Interviewer: The target is L-dopachrome isomerase from Agaricomycetes, with this sequence: MPTLSLTSNIDVTDKFLKKFSEFAAKELGKPESLIMVDYTHNSRLMFKGVLTKPCFLLRIDSLGNITPETNEIYSKAFSDLLTQELGIDYDSGYIIFNDPGKANYGYKSTTFESIPVP

The starting minibinder is: QSKKPDPSLSEEEDYAAFFKLIEELFKAQEELLAMARAAAQNGLSPEAIKLYREAKDQIYKRQEENQKRYEEAREEEEEEEEEEEEG

A model of the two together, with the target as the first chain:
């Protein structure tokens, strides 16, 4: 049930997206069938006032595994992947971590808190 | 007094199967969070990260396989219903 929103000013391949999705599942410790990846190619993504250097914004919303300790590990792992696969420097973007809460995350016409429909 | 619509039997079985998997996933995540805290207490040394990742890989593989079986069962049920209703 993680949702990962990745925006970059470089384009990517379907092969990268499949690798990113599998990596995210493994790194976050959750089944890939519960992963959503939302990739946006935005040629006007600007970081540090520059349009021409490759950059990224990654948002990770995930239930029950967002802590200061895990976020340190995730930040390094995802930055390493973006450098290895896309050539984006580790200091050329931000990663935002959020736990939306089980009651604030809907699926199957209910929430992950398993509250019955009234 | 309740005015809730009753779910179908298929939906009740799906909810029960799915929430059981999610409960198991959250329990496994609690173990990983404890290991991440231990790693942080050791300054995120390469050795501490390795132990954390080894445990995470084992949990990931188990949970991935369990989730795939659940999804395959749902897909098979949906395909059978579509074939029975119309070709």
């Amino acid at each position: 049930m993680p949702t990962l929103s990745l925006t970059s000013n470089i384009d990517v391949t379907d092969k990268f997206l499949k690798k990113f999705s599998e990596f995210a599942a493994k790194e976050l410790g959750k089944p890939e069938s519960l992963i959503m990846v939302d990739y946006t190619h935005n040629s006007r993504l600007m970081f540090k006032g520059v349009l021409t250097k490759p950059c990224f914004l990654l948002r990770i919303d995930s239930l029950g595994n967002i802590t200061p300790e895990t976020n340190e590990i995730y930040s390094k792992a995802f930055s390493d992947l973006l450098t290895q696969e896309l050539g984006i420097d580790y200091d050329s973007g931000y990663i935002i971590f959020n736990d939306p809460g089980k009651a604030n995350y809907g699926y199957k016409s209910t929430t992950f808190e398993s509250i019955p429909v009234p | 007094q309740s005015k809730k619509p009753d779910p179908s039997l298929s939906e009740e079985e799906d909810y029960a199967a799915f929430f059981k998997l999610i409960e198991e996933l959250f329990k496994a995540q609690e173990e990983l969070l404890a290991m991440a805290r231990a790693a942080a207490q050791n300054g995120l040394s390469p050795e501490a990260i390795k132990l954390y990742r080894e445990a995470k890989d084992q949990i990931y593989k188990r949970q991935e396989e369990n989730q795939k079986r659940y999804e395959e069962a749902r897909e098979e049920e949906e395909e059978e219903e579509e074939e029975e209703e119309e070709g």

Designer: All structures and outcomes here are computed, with each effect judged by comparing predicted interfaces rather than by measurement.

Interviewer: What does F18Y+F26W+A36D do to the binder?

Designer: It ranks far worse than the start, with no reliable placement on the target. In helix 1, F18 originally packs against the target's L34, Y107, K108 and F112, and F26 against its M1, L63 and K102, while A36 grazes its E69. Added bulk in those patches, or an acid beside E69, could be responsible.

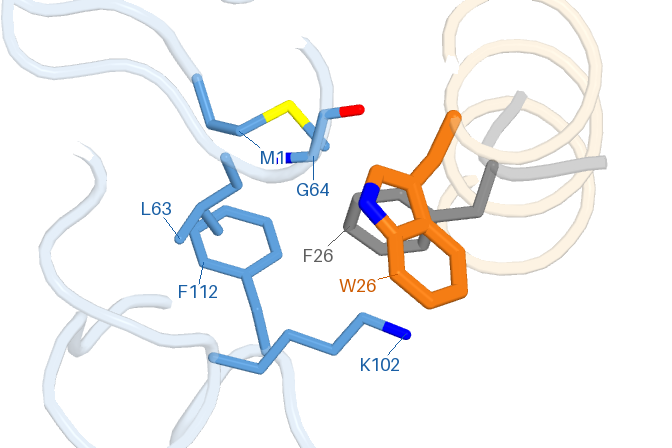
F26W overlaid on the earlier pose near target M1, L63 and K102, with the old side chain gray, the new one orange and target residues blue. Here and below, any dashes link polar atoms that lie close in one sampled model; only those that persist from model to model count as bonds in the text.

Interviewer: How about L33D+Y70A?

Designer: This scores far below the start, and its docking is uncertain. The binder's L33 rests on the target's N65 and T67, and its Y70, in helix 2, hydrogen-bonds to target K108. Aspartate puts charge into a packing site, and alanine cannot make that bond.

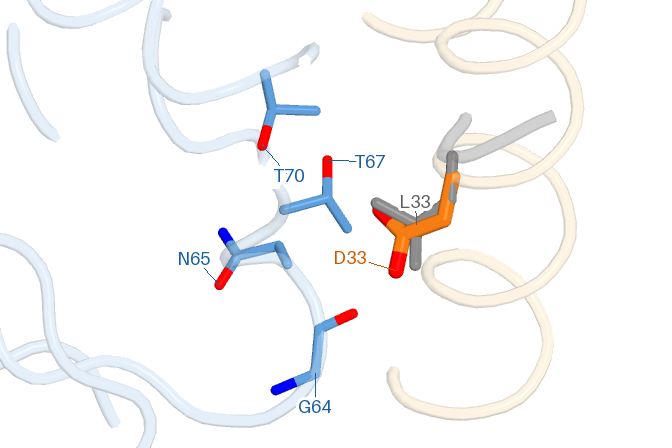
L33D beside target G64, N65, T67 and T70.

Interviewer: And D57W+Y70A?

Designer: It is expected to be a much weaker binder, with no dependable pose. The binder's D57 only brushes target K26, but tryptophan removes an acid near that lysine. Y70A appears in both this variant and the previous one, which makes it suspect without isolating it.

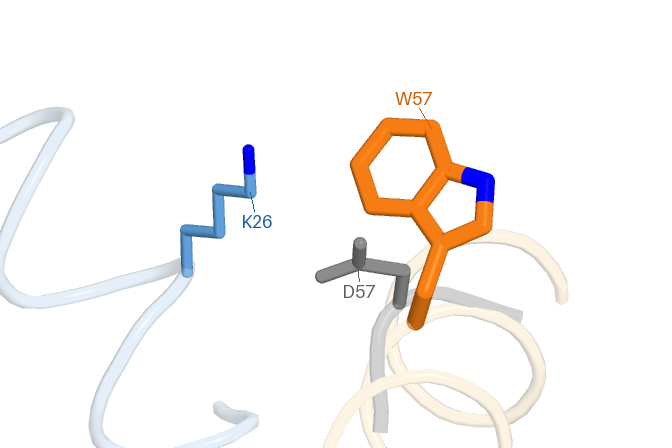
D57W beside target K26.

Interviewer: What happens with A40V+Y52W+E71Q?

Designer: It ranks worse than the start, and the model cannot place it confidently. The binder's A40 lies against target E69 and its Y52 against I73, while its E71 hardly reaches S33. A larger ring may fit poorly at I73, but that is a guess.

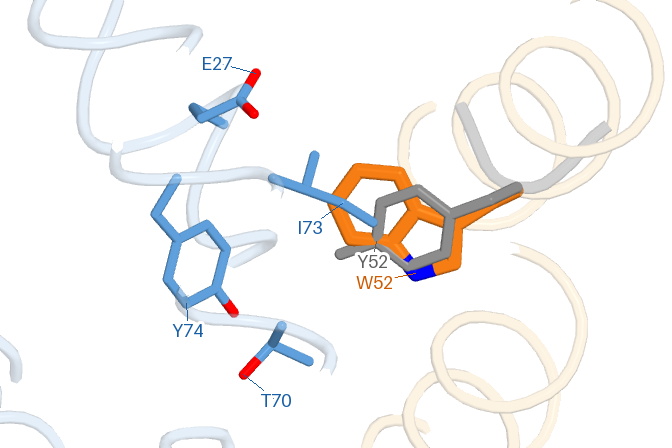
Y52W among target E27, T70, I73 and Y74.

Interviewer: What about F26M+A36V+R53K?

Designer: It scores about level with the start, which remains the incumbent. Methionine keeps the target's M1 and L63 but loses K102. Valine packs on the target's E69 and T70, which alanine only skims, and lysine gives up R53's salt bridge to target E27. Gains and losses may cancel.

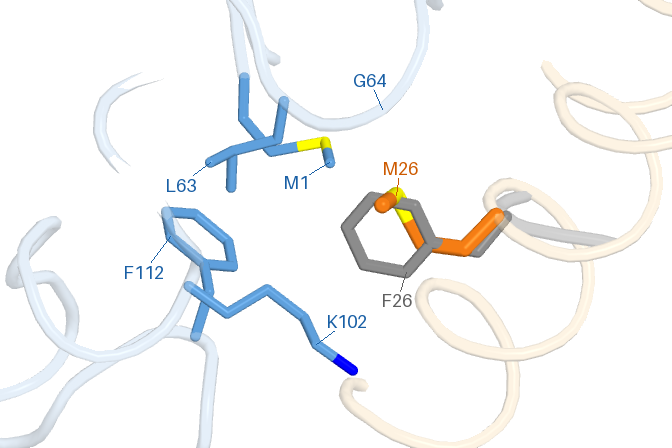
F26M near target M1, L63 and K102.

Interviewer: How does Y15K+F26H+Y70N fare?

Designer: Far below the incumbent, without a trustworthy pose. The binder's Y15 packs on target K108 and bonds to its backbone, so lysine there could bring like charges together. Asparagine may be too short to replace Y70's bond, and histidine is rather polar for the target's M1 and L63.

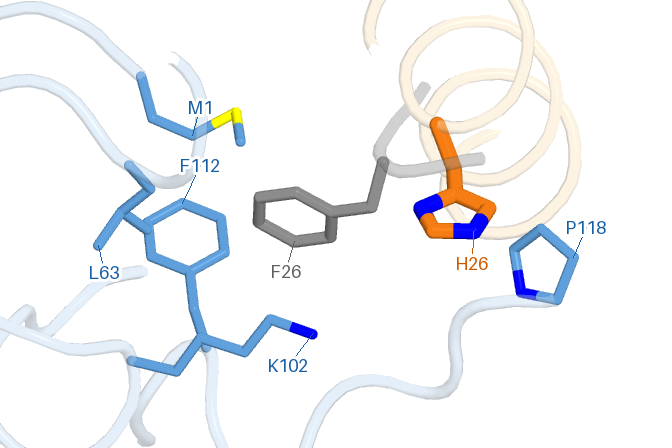
F26H near target M1, L63, K102 and F112.

Interviewer: And F18V+Y52R?

Designer: The prediction is a much weaker binder with no settled position. Valine probably cannot fill F18's space among the target's L34, Y107, K108 and F112, and arginine replaces the ring on target I73 with a charged chain. Either could matter.

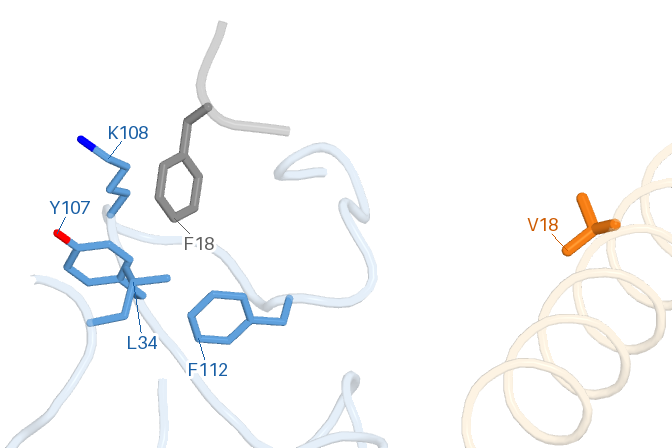
F18V laid onto the earlier pose, among target L34, Y107, K108 and F112.

Interviewer: What comes of F19L+R37H?

Designer: It ranks worse than the incumbent. In helix 1, leucine contacts target I115 instead of T110, where F19 sits. Histidine hydrogen-bonds to target E69, where R37 packs. Losing a positive charge near that glutamate might hurt, but the contacts offer no clear explanation.

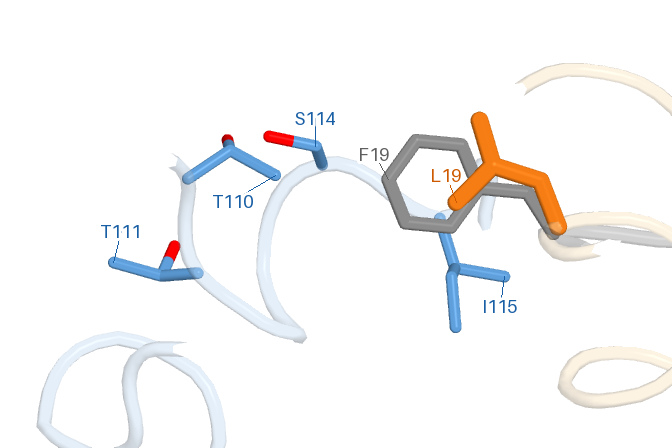
F19L near target T110 and I115.

Interviewer: What about K56R+E64Q, both in helix 2?

Designer: That is expected to be a stronger binder, and it becomes the incumbent. Arginine keeps the salt bridge to target E27, while its backbone partner shifts from the target's E27 to K26. Glutamine still packs on target P31 and bonds to the backbone of E32, but without facing that acid with a like charge. Relieving repulsion plausibly helps, though the substitutions are not tested apart.

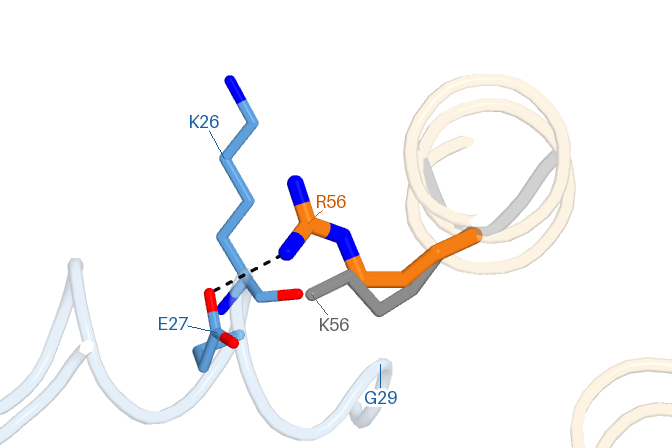
K56R beside target K26, E27 and G29.

Interviewer: And F26W+Y60F on that design?

Designer: It scores below the incumbent. Tryptophan retains the target's M1, L63 and K102, but both it and the binder's I22 lose target I115. Phenylalanine keeps Y60's packing on the target's A25, K26, G29 and K30. The lost contacts hint that tryptophan is the poorer fit.

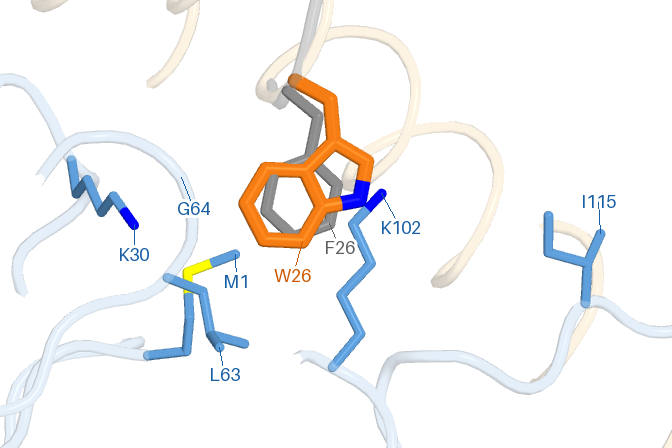
F26W near target M1, L63, K102 and I115.

Interviewer: What does F19G+Q29D+I59V give?

Designer: It ranks better, so all three carry forward. In helix 1, Q29 has only glancing contacts, whereas aspartate forms a salt bridge with target K30 and packs on G64. Glycine surrenders F19's packing on the target's T110, F112, I115 and P116, but the binder's F18 now reaches I115. V59 just grazes target G29. The binder's Q67 gains a hydrogen bond to target S33, and its R53 loses the bridge to E27. The new charge pair may outweigh the losses.

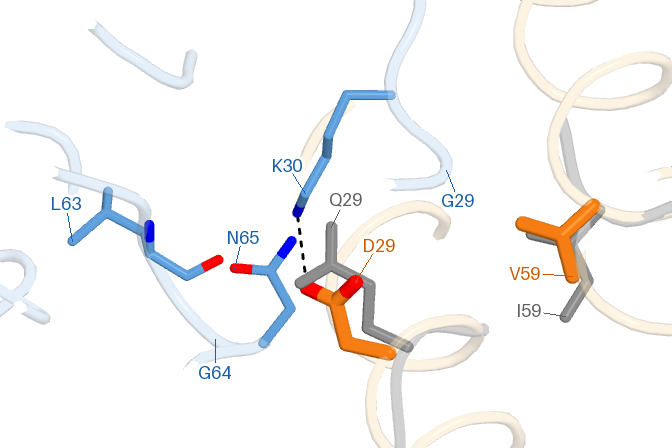
Q29D and I59V near target G29, K30 and G64.

Interviewer: How about Y52R+Q64F?

Designer: It falls far below the incumbent, with no credible docking. The binder again loses its ring on target I73, and phenylalanine's side chain cannot replace Q64's bond to the target's E32 backbone. Both variants containing Y52R do badly, though each has another substitution.

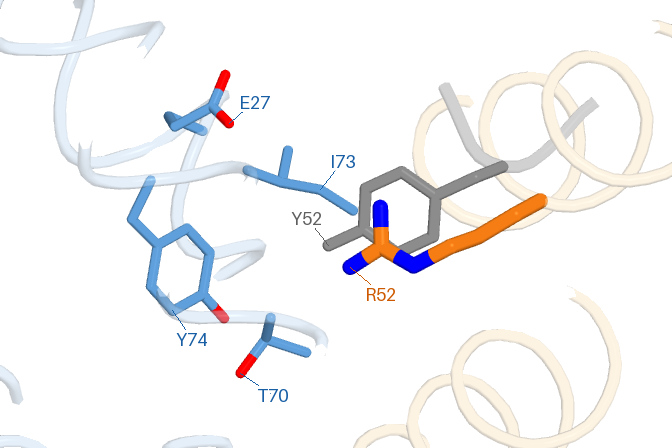
Y52R among target E27, T70, I73 and Y74.

Interviewer: And F26A+R56Q+Y70K?

Designer: A much weaker binder is predicted, and its pose is unresolved. Alanine strips most of the side chain facing the target's M1 and L63, glutamine cannot form R56's salt bridge to target E27, and lysine puts positive charge where Y70 bonds to target K108.

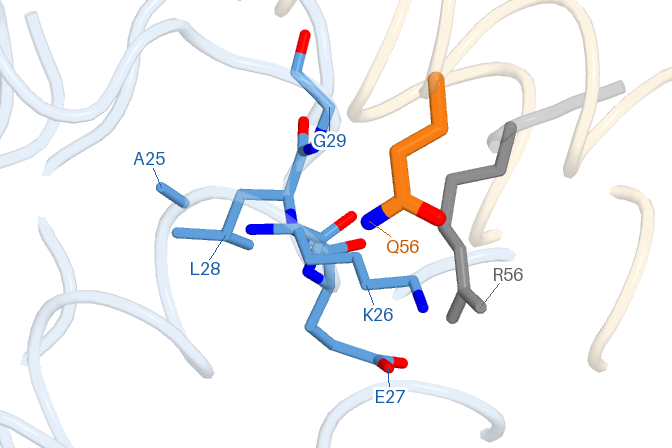
R56Q superimposed on the earlier pose, near target K26 and E27.

Interviewer: What happens with Y15L+F26Y?

Designer: It ranks about the same, so the incumbent stays. Leucine packs on target K108 but lacks Y15's backbone bond and T110 contact. Tyrosine at 26 keeps the target's M1 and K102 but loses L63. The binder's L25 and I49 pick up target M1 and I73 respectively, perhaps compensating.

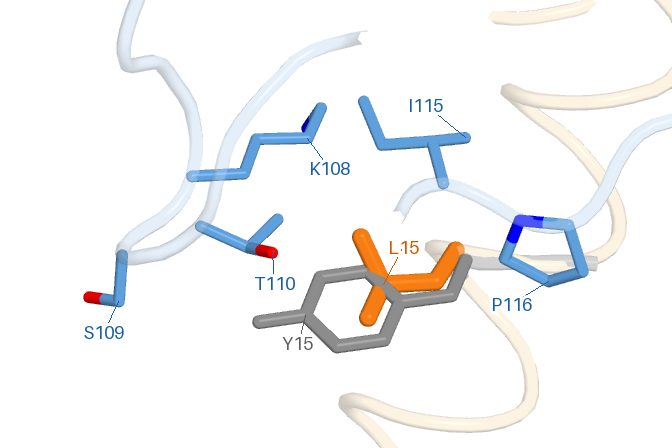
Y15L near target K108 and T110.

Interviewer: What about L33I+L44M+R69D?

Designer: This scores above the incumbent and replaces it. Isoleucine keeps target T67 and releases N65. Methionine, in the loop between the helices, holds target I73 and trades E72 for E69. Binder position 69 has no steady contact before or after. Elsewhere, the binder's R37 gains a salt bridge to target E69, and its L25 and I49 pack on M1 and I73, though its A40 loosens from E69. Better seating around the target's E69 and I73 is a possible reason.

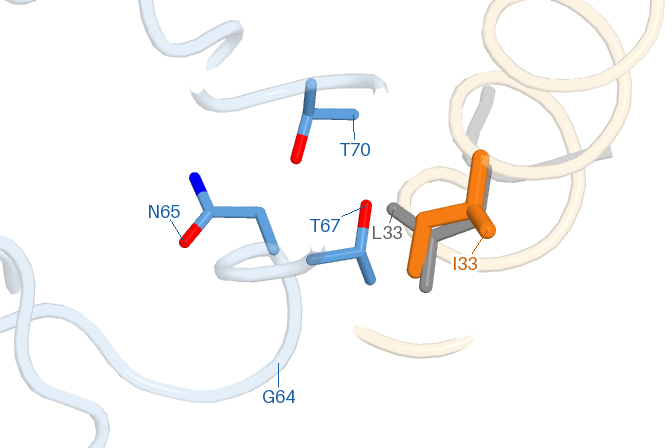
L33I beside target N65 and T67.

Interviewer: And S10T+Y60F?

Designer: The ranking is essentially unchanged, and neither is kept. Binder position 10 stays clear of the target. Phenylalanine preserves Y60's packing on the target's A25 and K26 and adds K30, suggesting the hydroxyl matters little.

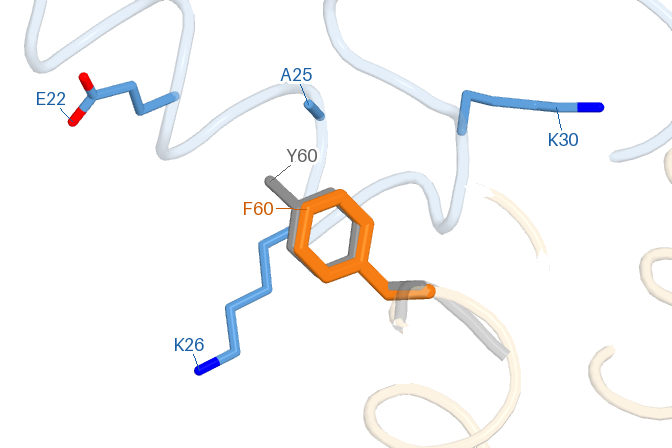
Y60F near target A25, K26 and K30.

Interviewer: How does A38E+A40V+I49M do?

Designer: It scores on a par with the incumbent, which stays. The binder's E38, like A38, makes no lasting contact. Valine packs on target E69, which alanine only brushes, and methionine covers target I73 as isoleucine does. The extra packing brings no evident gain.

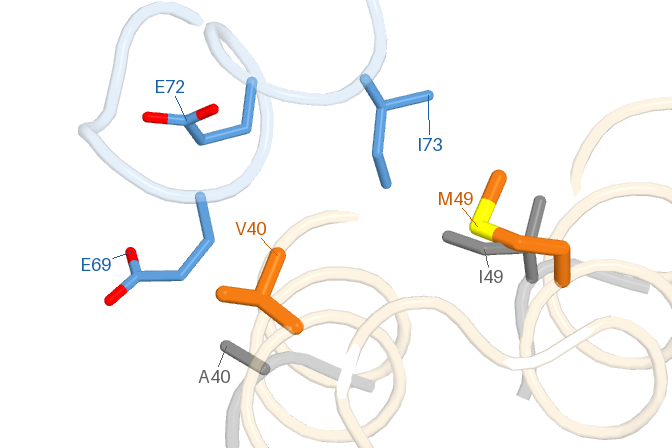
A40V and I49M near target E69, E72 and I73.

Interviewer: Which design is best overall?

Designer: The one combining K56R+E64Q, F19G+Q29D+I59V and L33I+L44M+R69D. It ranks far better than the start and has a confidently predicted interface: QSKKPDPSLSEEEDYAAFGKLIEELFKADEELIAMARAAAQNGMSPEAIKLYREARDQVYKRQQENQKDYEEAREEEEEEEEEEEEG

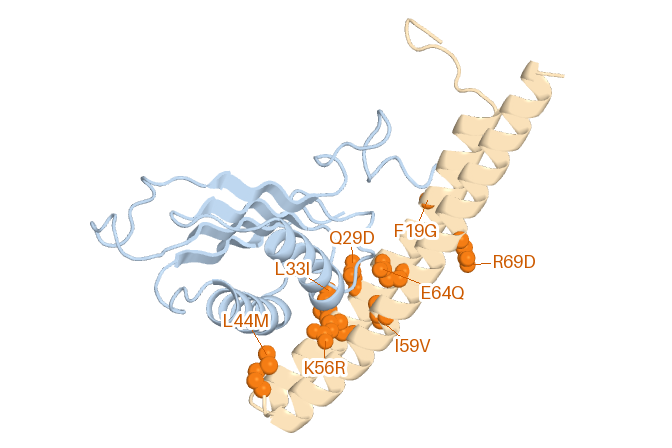
The final complex, target pale blue and binder pale orange, with side chains that differ from the start as orange spheres.

Interviewer: What does this target want from a binder?

Designer: The predictions favor a hydrophobic face on helix 1, with F18 against the target's L34, Y107 and F112, and I22, L25 and F26 around its M1. Methionine or tyrosine seems tolerable at binder position 26, and leucine at 15. The binder's M44, I49 and Y52 cover target I73, its I33 rests on T67, and an aromatic ring at 60 lies across A25 and K26.

Around that packing, they favor complementary charges: binder D14 with target K108, D29 with K30, R37 with E69, R56 with E27 and D57 with K26. Neutral Q64 suits the target's E32 backbone, while the binder's Q67 and Y70 hydrogen-bond to S33 and K108.

They argue against replacing the binder's F18, Y52 or Y70, against tryptophan, histidine or alanine at 26, and against an acid at 33. Because substitutions always come in groups, these are patterns across variants rather than isolated effects.